Profilin is a small actin-binding protein, and the target here was a profilin from Caenogastropoda, a group of snails. The site lay mainly on two helical stretches, one around Y43 and the other around L158.

Target sequence: MEVSEKQSLLSAAPPLSKARSLAVKSTPAAARSTAPAVTWQDYVHVLLMESGNVARAAIHGTKDGQLLGCTEDLCLSQEQVANLVRGFEDCTHLRTEGVQVGSETFTLTRVTDHRIMVGRDACTGGGCVIYRCDSCLIAAVYEDGNHPGGCYTLVTRLGDFLVERGY

Starting design, a 75-residue minibinder: NDEELIEFLRLFIELRIEQNAEIHGIYGKIDKKGLETLERFISEVPPQISPETLRRLQELFEEYNIDVDFKFLRQ

Predicted starting complex, target first:
């Protein structure tokens, strides 16, 4: 059983963006001269997180749930990814079991165009926005104090962008 | 590659302008935090960016009226 493929698949992401992600946090600028210009962690941190409207986020491969990029406080299990992916075609199980995103569970609010899923937690005021690309899944969680529309716009625009680029 | 960088930054800029309008009622301008993030990201891009890529970045920033001092960091 090859359960350890997660780390190696982070480097296999299309257009070489994964190598820069691994290098940005700990690699000197000169060593980064050979890295790709944009990485999966750039999509997570620069696009999603720096806005201030997303509390935590992760991007996973749709087929095997492999982690591509994330904040330190969010990682979806293979089972969670599979359940979410299935939910875009038939959300019945998500309506009864909830939308499970890491350690949190949200009430399913809607699924749009088989691509965008929204969940809410009325008790906390938080929620999630999940976008299914063809080969990857974007999951973002917002909390009370964030702008839900801001989170929605960020995730849907990134998802559309990635789909257009063949993800 | 250079096209991927340009398109990523265009997406970022467009998103931050849209959010600034939606959340703060400020139209056509990137927010201050967005500008700081952009400057930081560019400072971390490899210093061997081609002159062609630099010109394309300048054109992109002029398109959105963004005054980023990235040339100082690169040149």
């Amino acid at each position: 059983m090859e359960v350890s493929e997660k780390q190696s698949l982070l480097s296999a992401a299309p257009p070489l963006s994964k190598a820069r992600s691994l290098a940005v946090k700990s690699t000197p600028a000169a060593a980064r001269s050979t890295a790709p210009a944009v990485t999966w962690q750039d999509y997570v941190h620069v696009l999603l997180m720096e806005s201030g409207n997303v509390a935590r986020a992760a991007i996973h491969g749709t087929k095997d749930g492999q982690l591509l990029g994330c904040t330190e406080d969010l990682c979806l299990s293979q089972e969670q990814v599979a359940n979410l992916v299935r939910g875009f075609e038939d959300c019945t199980h998500l309506r009864t079991e909830g939308v499970q995103v890491g350690s949190e569970t949200f009430t399913l609010t809607r699924v749009t165009d088989h691509r965008i899923m929204v969940g809410r937690d009325a008790c906390t005021g938080g929620g999630c926005v999940i976008y299914r690309c063809d080969s990857c899944l974007i999951a973002a969680v917002y909390e009370d104090g964030n702008h839900p529309g801001g989170c929605y716009t960020l995730v849907t625009r990134l998802g559309d962008f990635l789909v257009e680029r063949g993800y | 590659n250079d096209e991927e960088l340009i398109e990523f930054l265009r997406l970022f800029i467009e998103l931050r302008i849209e959010q600034n309008a939606e959340i703060h009622g400020i139209y056509g301008k990137i927010d201050k935090k967005g500008l700081e993030t952009l400057e930081r990201f560019i400072s971390e891009v490899p210093p061997q960016i081609s002159p062609e890529t630099l010109r394309r970045l300048q054109e992109l920033f002029e398109e959105y009226n963004i005054d980023v001092d990235f040339k100082f960091l690169r040149q």

In the starting design, F8, F12, L11 and L15 of the binder's first helix covered a largely hydrophobic surface that included the target's V38, Y43, V46, L47, L154, L158 and F161. Nearby, the binder's E18 formed a salt bridge with the target's R157. From the second helix, T37 and R40 engaged the target's E50, while F41 lay against the target's D42 and V46.

Every structure and binding outcome described here was computed, and none was measured. Each trial was compared with the parent sequence, meaning the best design up to that point.

## Trial 1: positions 8, 23 and 46

F8I+I23V+P46E was predicted to bind much more weakly than the starting design. The binder's F8 had spanned the target's V38, D42, Y43, V46 and L47, whereas isoleucine reached only Y43 and F161. V23 lost the contact with the target's H147, and loop position 46 made no lasting contact either way. The missing ring was a plausible cause, though it was not tested alone.

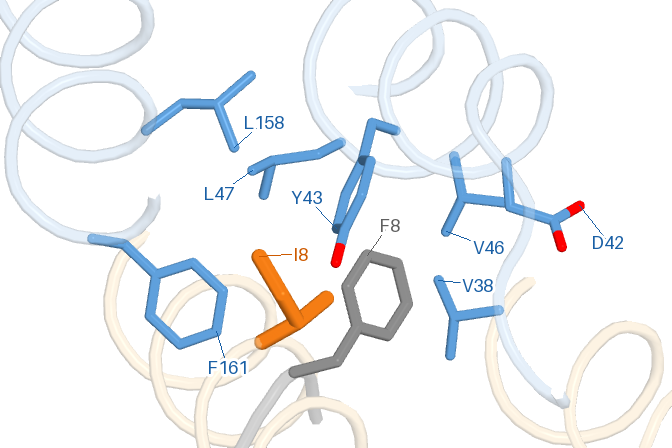
F8I beside the target's V38, Y43, L47 and F161, with the old side chain in gray, the new one in orange and target residues in blue. Only one of the repeated predictions is pictured each time, with dashes for its possible hydrogen bonds; only those that persist from model to model count as bonds in the text.

## Trial 2: positions 7, 18 and 37

E7I+E18R+T37G was a far poorer predicted binder, and it could not be placed reliably on the target. In the parent sequence, E7 had rested on the target's F161, E18 had paired with its R157, and T37 had hydrogen-bonded to its E50. Arginine at 18 would face a like charge, and glycine at 37 has no hydroxyl to offer. Either could have contributed.

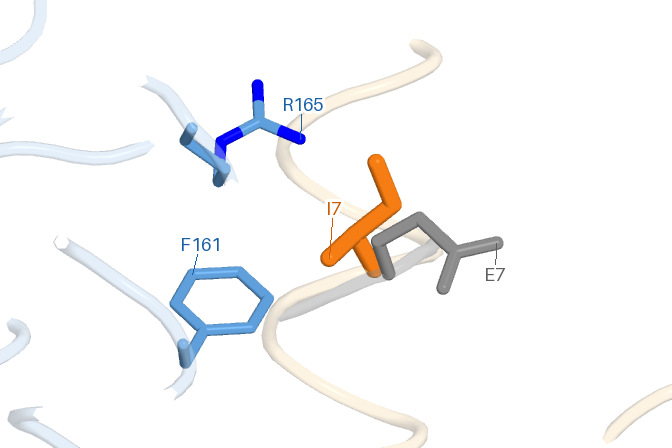
E7I near the target's F161 and R165, with the variant overlaid on the parent's pose.

## Trial 3: positions 14, 16 and 18

E14I+R16L+E18F was predicted to be strongly deleterious. No dependable pose emerged, leaving only the old contacts as a guide. The binder's E18 had bridged to the target's R157, E14 had grazed that arginine, and R16 had lain against the target's S51. Turning these charged residues hydrophobic probably left the polar rim of the site without suitable partners.

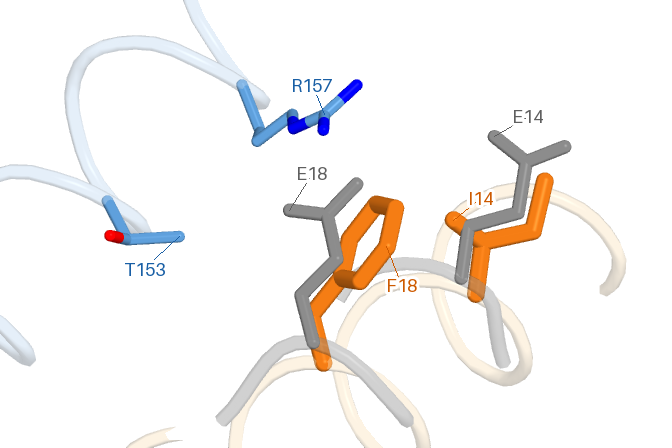
E18F and E14I with the target's T153 and R157.

## Trial 4: positions 8, 19 and 48

F8L+Q19V+Q48R was predicted to weaken binding. In a shifted pose, leucine at 8 kept the target's V38, Y43 and L47 but missed D42 and V46. Valine at 19 touched the target's T153 and L154, but gave up the glutamine's hydrogen bond to the G150 backbone. Position 48 stayed out of steady contact. Hydrophobicity alone apparently could not replace the reach of the ring and the amide.

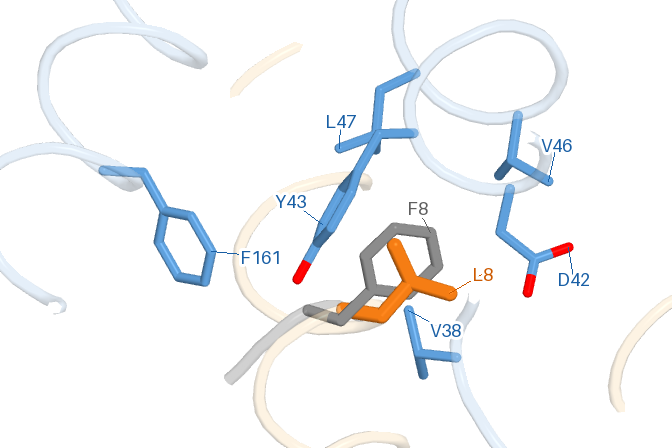
F8L among the target's V38, D42, Y43, V46, L47 and F161.

## Trial 5: positions 8, 41 and 44

With F8T+F41L+E44A, the design was predicted to bind worse. Of the patch once covered by the binder's F8, threonine retained only V38. Leucine at 41 kept the target's V46 and exchanged D42 for L10. As the binder shifted, its A44 and P46 met the target's A12 and L9, but these peripheral contacts seemed a poor trade for the two aromatic rings.

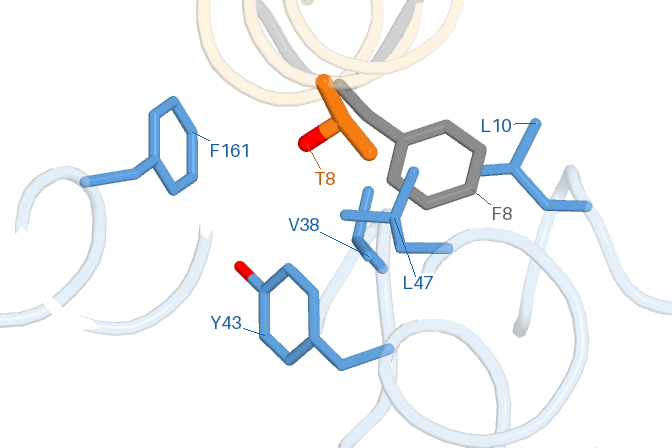
F8T near the target's L10, V38, Y43 and L47, with the old binder overlaid on the new pose.

## Trial 6: positions 7, 8 and 41

E7M+F8E+F41A was predicted to bind far more weakly, and its position on the target was uncertain. The mutations removed both rings that had flanked the target's D42 and V46, and changed the residue resting on its F161. Glutamate at 8 would also bring a negative charge onto a hydrophobic patch beside the target's D42, a likely penalty.

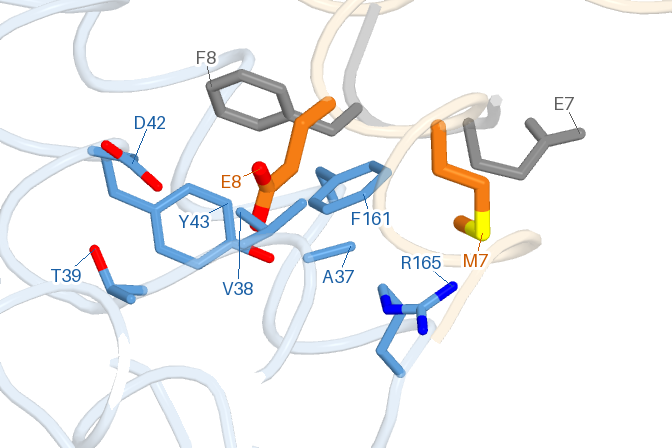
F8E and E7M near the target's V38, D42, Y43 and F161, with the variant overlaid on the parent's pose.

## Trial 7: positions 4, 32 and 44

E4Q+K32P+E44R was predicted to bind more tightly, and it became the parent sequence. The pose shifted, and binder residue 4 moved from the target's R165 to V38. The binder's Q19 gained a hydrogen bond to the target's S51 backbone while leaving L154, and R16 lost its packing on S51. Positions 32 and 44 made no steady target contact, so the contacts did not single out a cause.

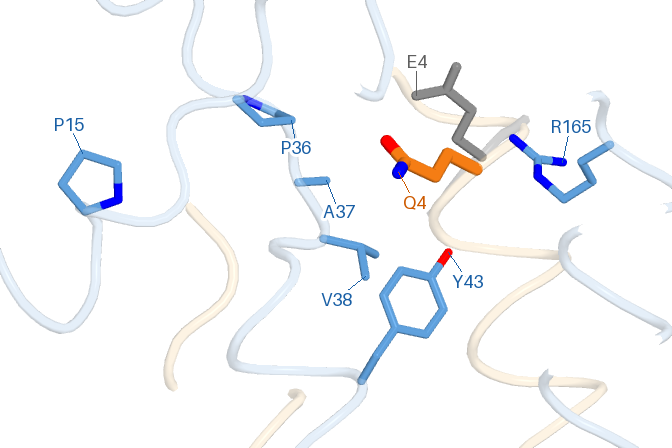
E4Q with the target's P36, A37, V38, Y43 and R165.

## Trial 8: positions 8, 18 and 37

Against the new parent sequence, F8H+E18W+T37F was a much poorer predicted binder. It had no reliable pose. Histidine offered a smaller, more polar ring for the patch around the target's Y43, while bulky aromatics replaced the binder's salt bridge to R157 and hydrogen bond to E50. With separate anchors disturbed together, the loss could not be assigned to one.

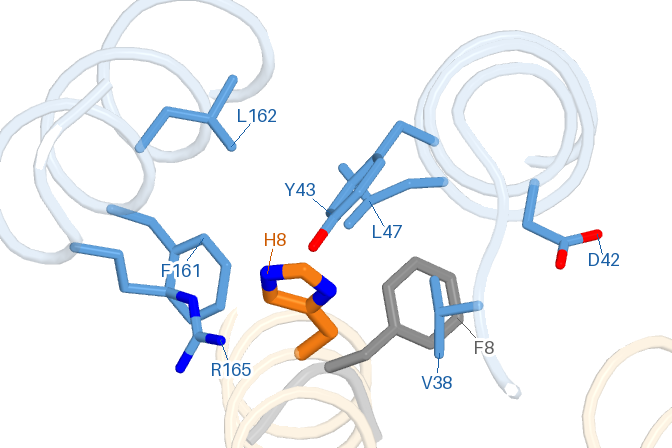
F8H near the target's V38, D42, Y43 and L47, with the variant overlaid on the parent's pose.

## Trial 9: positions 8, 12 and 41

F8Y+F12Y+F41H was predicted to weaken binding greatly. Tyrosine at 8 kept most of the old contacts but lost the target's V46, and histidine at 41 only brushed that valine. Tyrosine at 12 added contact with the target's L47 and a hydrogen bond to E50, to which the binder's R16 also formed a salt bridge. The cost of burying more polar rings may have outweighed these gains.

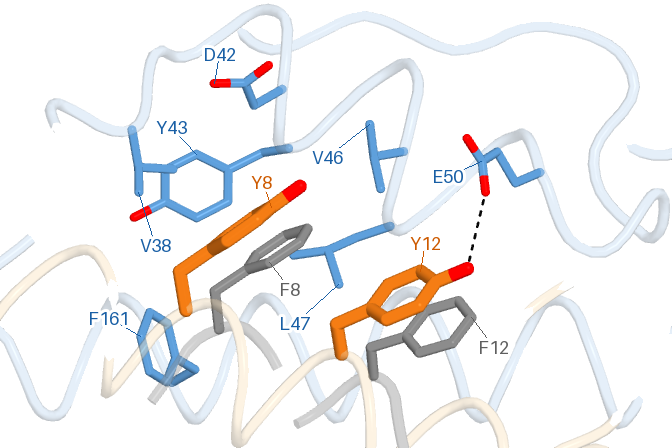
F8Y and F12Y with the target's Y43, V46, L47 and E50.

## Trial 10: positions 4, 19 and 37

Q4Y+Q19T+T37Y was predicted to be deleterious. The pose moved, with tyrosine at 4 leaving the target's V38 for P28 and A29. Threonine at 19 packed against the target's T153 and L154 instead of hydrogen-bonding to S51 and N53. Tyrosine at 37 abandoned the target's E50 for V46 and L10, bonding to the latter's backbone. The new contacts apparently did not repay the lost polar network.

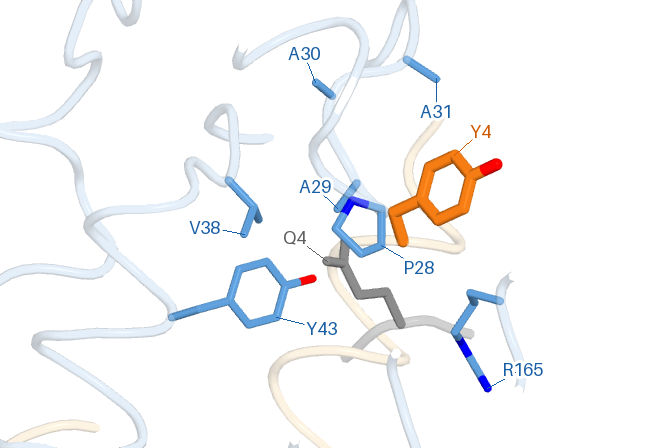
Q4Y with the target's P28, A29, V38 and R165.

## Trial 11: positions 11, 14 and 16

The L11M+E14Y+R16S variant was predicted to bind worse. Methionine at 11 kept the target's L47, L158 and F161 and added Y43. Tyrosine at 14, however, replaced the parent's salt bridge to the target's R157 with packing on R157 and F161, and serine at 16 lost a faint contact with E50 and S51. The lost charge pair may have mattered, as may a shift in pose that broke contacts made by the binder's Q4, E7 and Q19.

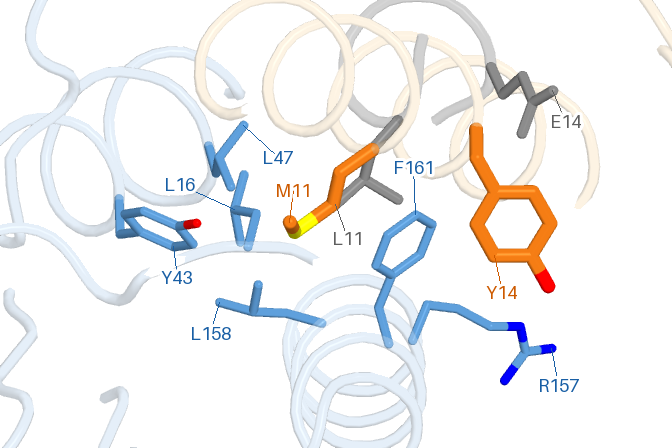
L11M and E14Y with the target's Y43, L47, R157, L158 and F161.

## Trial 12: positions 8, 15 and 16

F8Y+L15Y+R16Y was predicted to bind much worse, with no trustworthy placement on the target. The binder's L15 had fitted against the target's L47, L154 and R157, F8 had covered the patch around Y43, and R16 had skimmed E50 and S51. Added bulk and hydroxyl groups may have kept the first helix from seating on this surface.

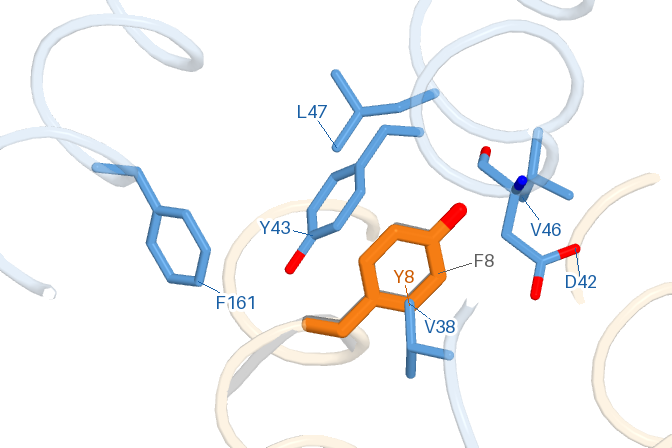
F8Y near the target's V38, Y43, V46 and L47, with the variant overlaid on the parent's pose.

## Trial 13: positions 22, 23 and 70

E22R+I23E+F70P was a better predicted binder and was carried forward as the parent sequence. The binder's E22 had grazed the target's T153, and I23 had packed on its H147. Both replacements only brushed the target's N53, while loop position 70 made no steady contact. These marginal contacts did not explain the gain, which may have arisen within the binder itself.

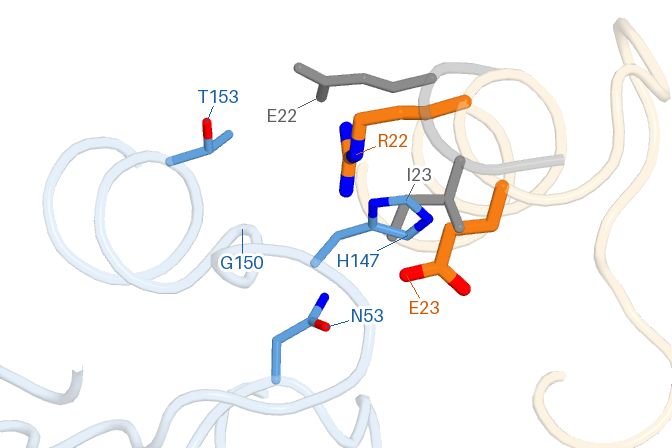
I23E and E22R with the target's N53, H147, G150 and T153.

## Trial 14: positions 7, 13 and 24

E7D+I13V+H24N was predicted to be neutral, so the parent sequence was kept. Aspartate at 7 preserved both the glutamate's contact with the target's F161 and its salt bridge to R165, suggesting that a shorter acid could do the same job. Binder positions 13 and 24 had no lasting target contact before or after.

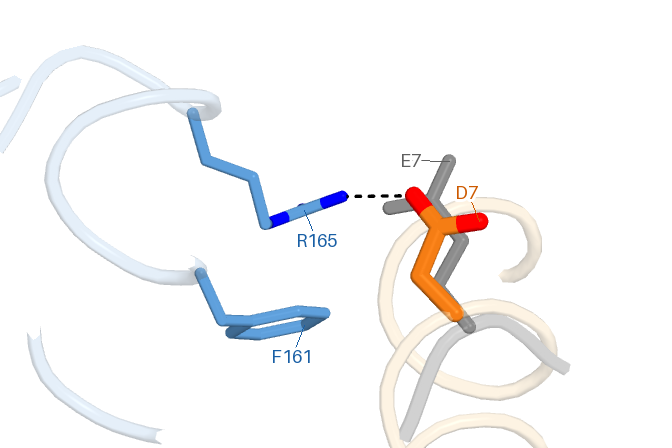
E7D with the target's F161 and R165.

## Trial 15: positions 11, 27 and 72

L11F+Y27P+F72V was predicted to bind about as well as the parent sequence and was not adopted. Phenylalanine at 11 kept the target's L47 and F161 and extended to R157 and L158. Meanwhile, the binder's Q4 and E7 lost their packing on the target's V38 and F161, perhaps offsetting that gain. The two loop positions stayed clear of steady contact.

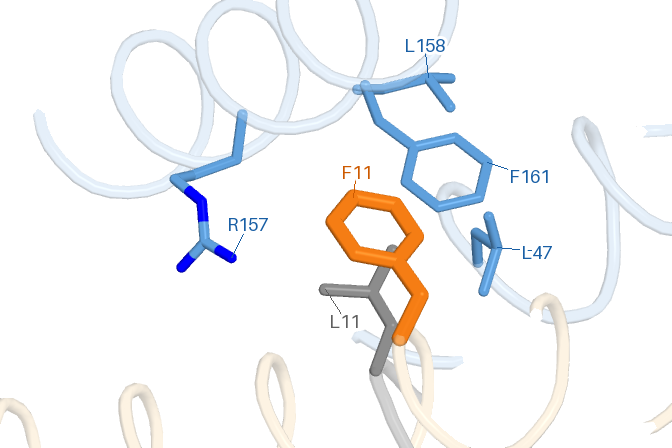
L11F among the target's L47, R157, L158 and F161.

## Trial 16: positions 1, 14 and 44

N1D+E14D+R44H left predicted binding essentially unchanged, and the parent sequence stood. Aspartate at 14 only grazed the target's R157, where glutamate had formed a salt bridge. Histidine at 44 lost the bridge that arginine made to the target's D42 in this parent, and D1 just reached the target's A37. Neither bridge appeared essential, perhaps because other binder residues also met R157 and D42.

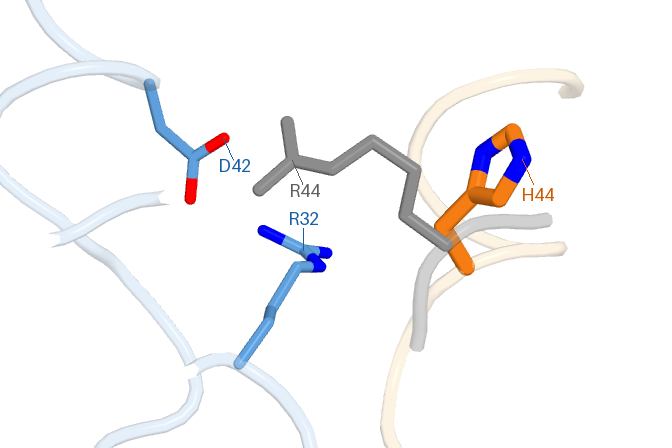
R44H with the target's R32 and D42.

## Trial 17: positions 1, 7 and 8

N1A+E7Q+F8H was predicted to bind more weakly. Histidine at 8 kept the target's V38, D42, Y43 and L47 but lost V46. Glutamine at 7 stayed on the target's F161, with a hydrogen bond replacing the salt bridge to R165, and A1 made only glancing contact with the target's P36. Both the more polar ring and the lost charge were plausible causes.

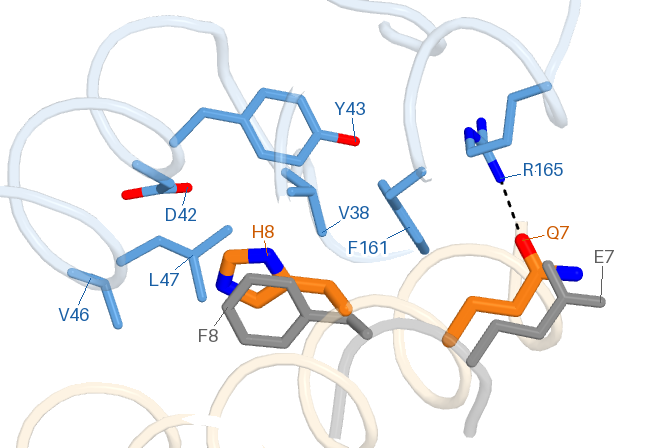
F8H and E7Q with the target's Y43, V46, F161 and R165.

## Trial 18: positions 11, 41 and 48

L11Q+F41Q+Q48T was predicted to be severely deleterious, and no dependable pose was found. The binder's L11 had sat against the target's L47 and F161, F41 had packed on its D42, and Q48 had skimmed its T34. A polar amide at 11 probably suited the hydrophobic surface poorly, although the simultaneous loss of F41 left the cause open.

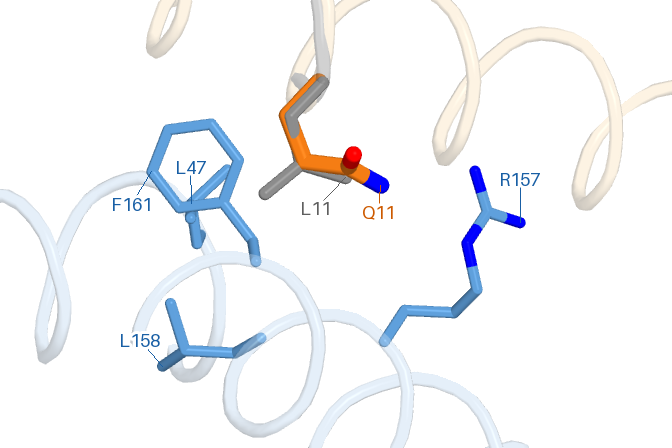
L11Q near the target's L47, R157, L158 and F161, with the variant overlaid on the parent's pose.

## The final design

The best design overall came from trial 13 and combined E4Q+K32P+E44R with E22R+I23E+F70P. It was predicted to bind more tightly than the starting design, with a confidently modelled interface.

Final sequence: NDEQLIEFLRLFIELRIEQNAREHGIYGKIDPKGLETLERFISRVPPQISPETLRRLQELFEEYNIDVDPKFLRQ

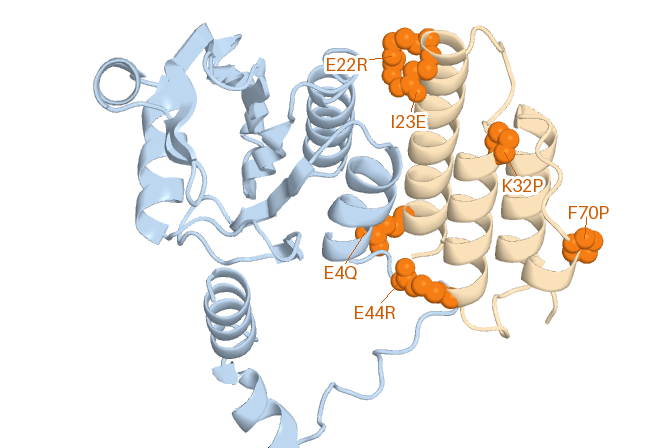
The whole final complex, with the target in pale blue, the binder in pale orange and side chains that differ from the start as orange spheres.

## What the predictions favored

Because mutations always came in groups, preferences at single positions were inferences. The predictions favored a hydrophobic face of F8, L11, F12 and L15 on the binder's first helix, covering the target's V38, Y43, V46, L47, L154 and F161. Every variant that replaced F8, whether with an aliphatic, polar, charged or other aromatic residue, was a poorer predicted binder. The same held for F41 on the second helix. Position 11 accepted phenylalanine as well as leucine.

Around that core, the predictions favored complementary polar groups: E18 against the target's R157, an acid at 7 against its R165, T37 and R40 at its E50, and R16 and Q19 reaching its backbone at E50 and S51. The binder's salt bridges from positions 14 and 44 seemed more dispensable, though 14 was only seen to tolerate another acid.

The changes to avoid, by these predictions, were shrinking the core side chains, making them polar, and trading the rim's charges and hydrogen bonds for hydrophobic bulk. Both predicted gains left the core residues intact and came from mutations at the edge of the interface or beyond it.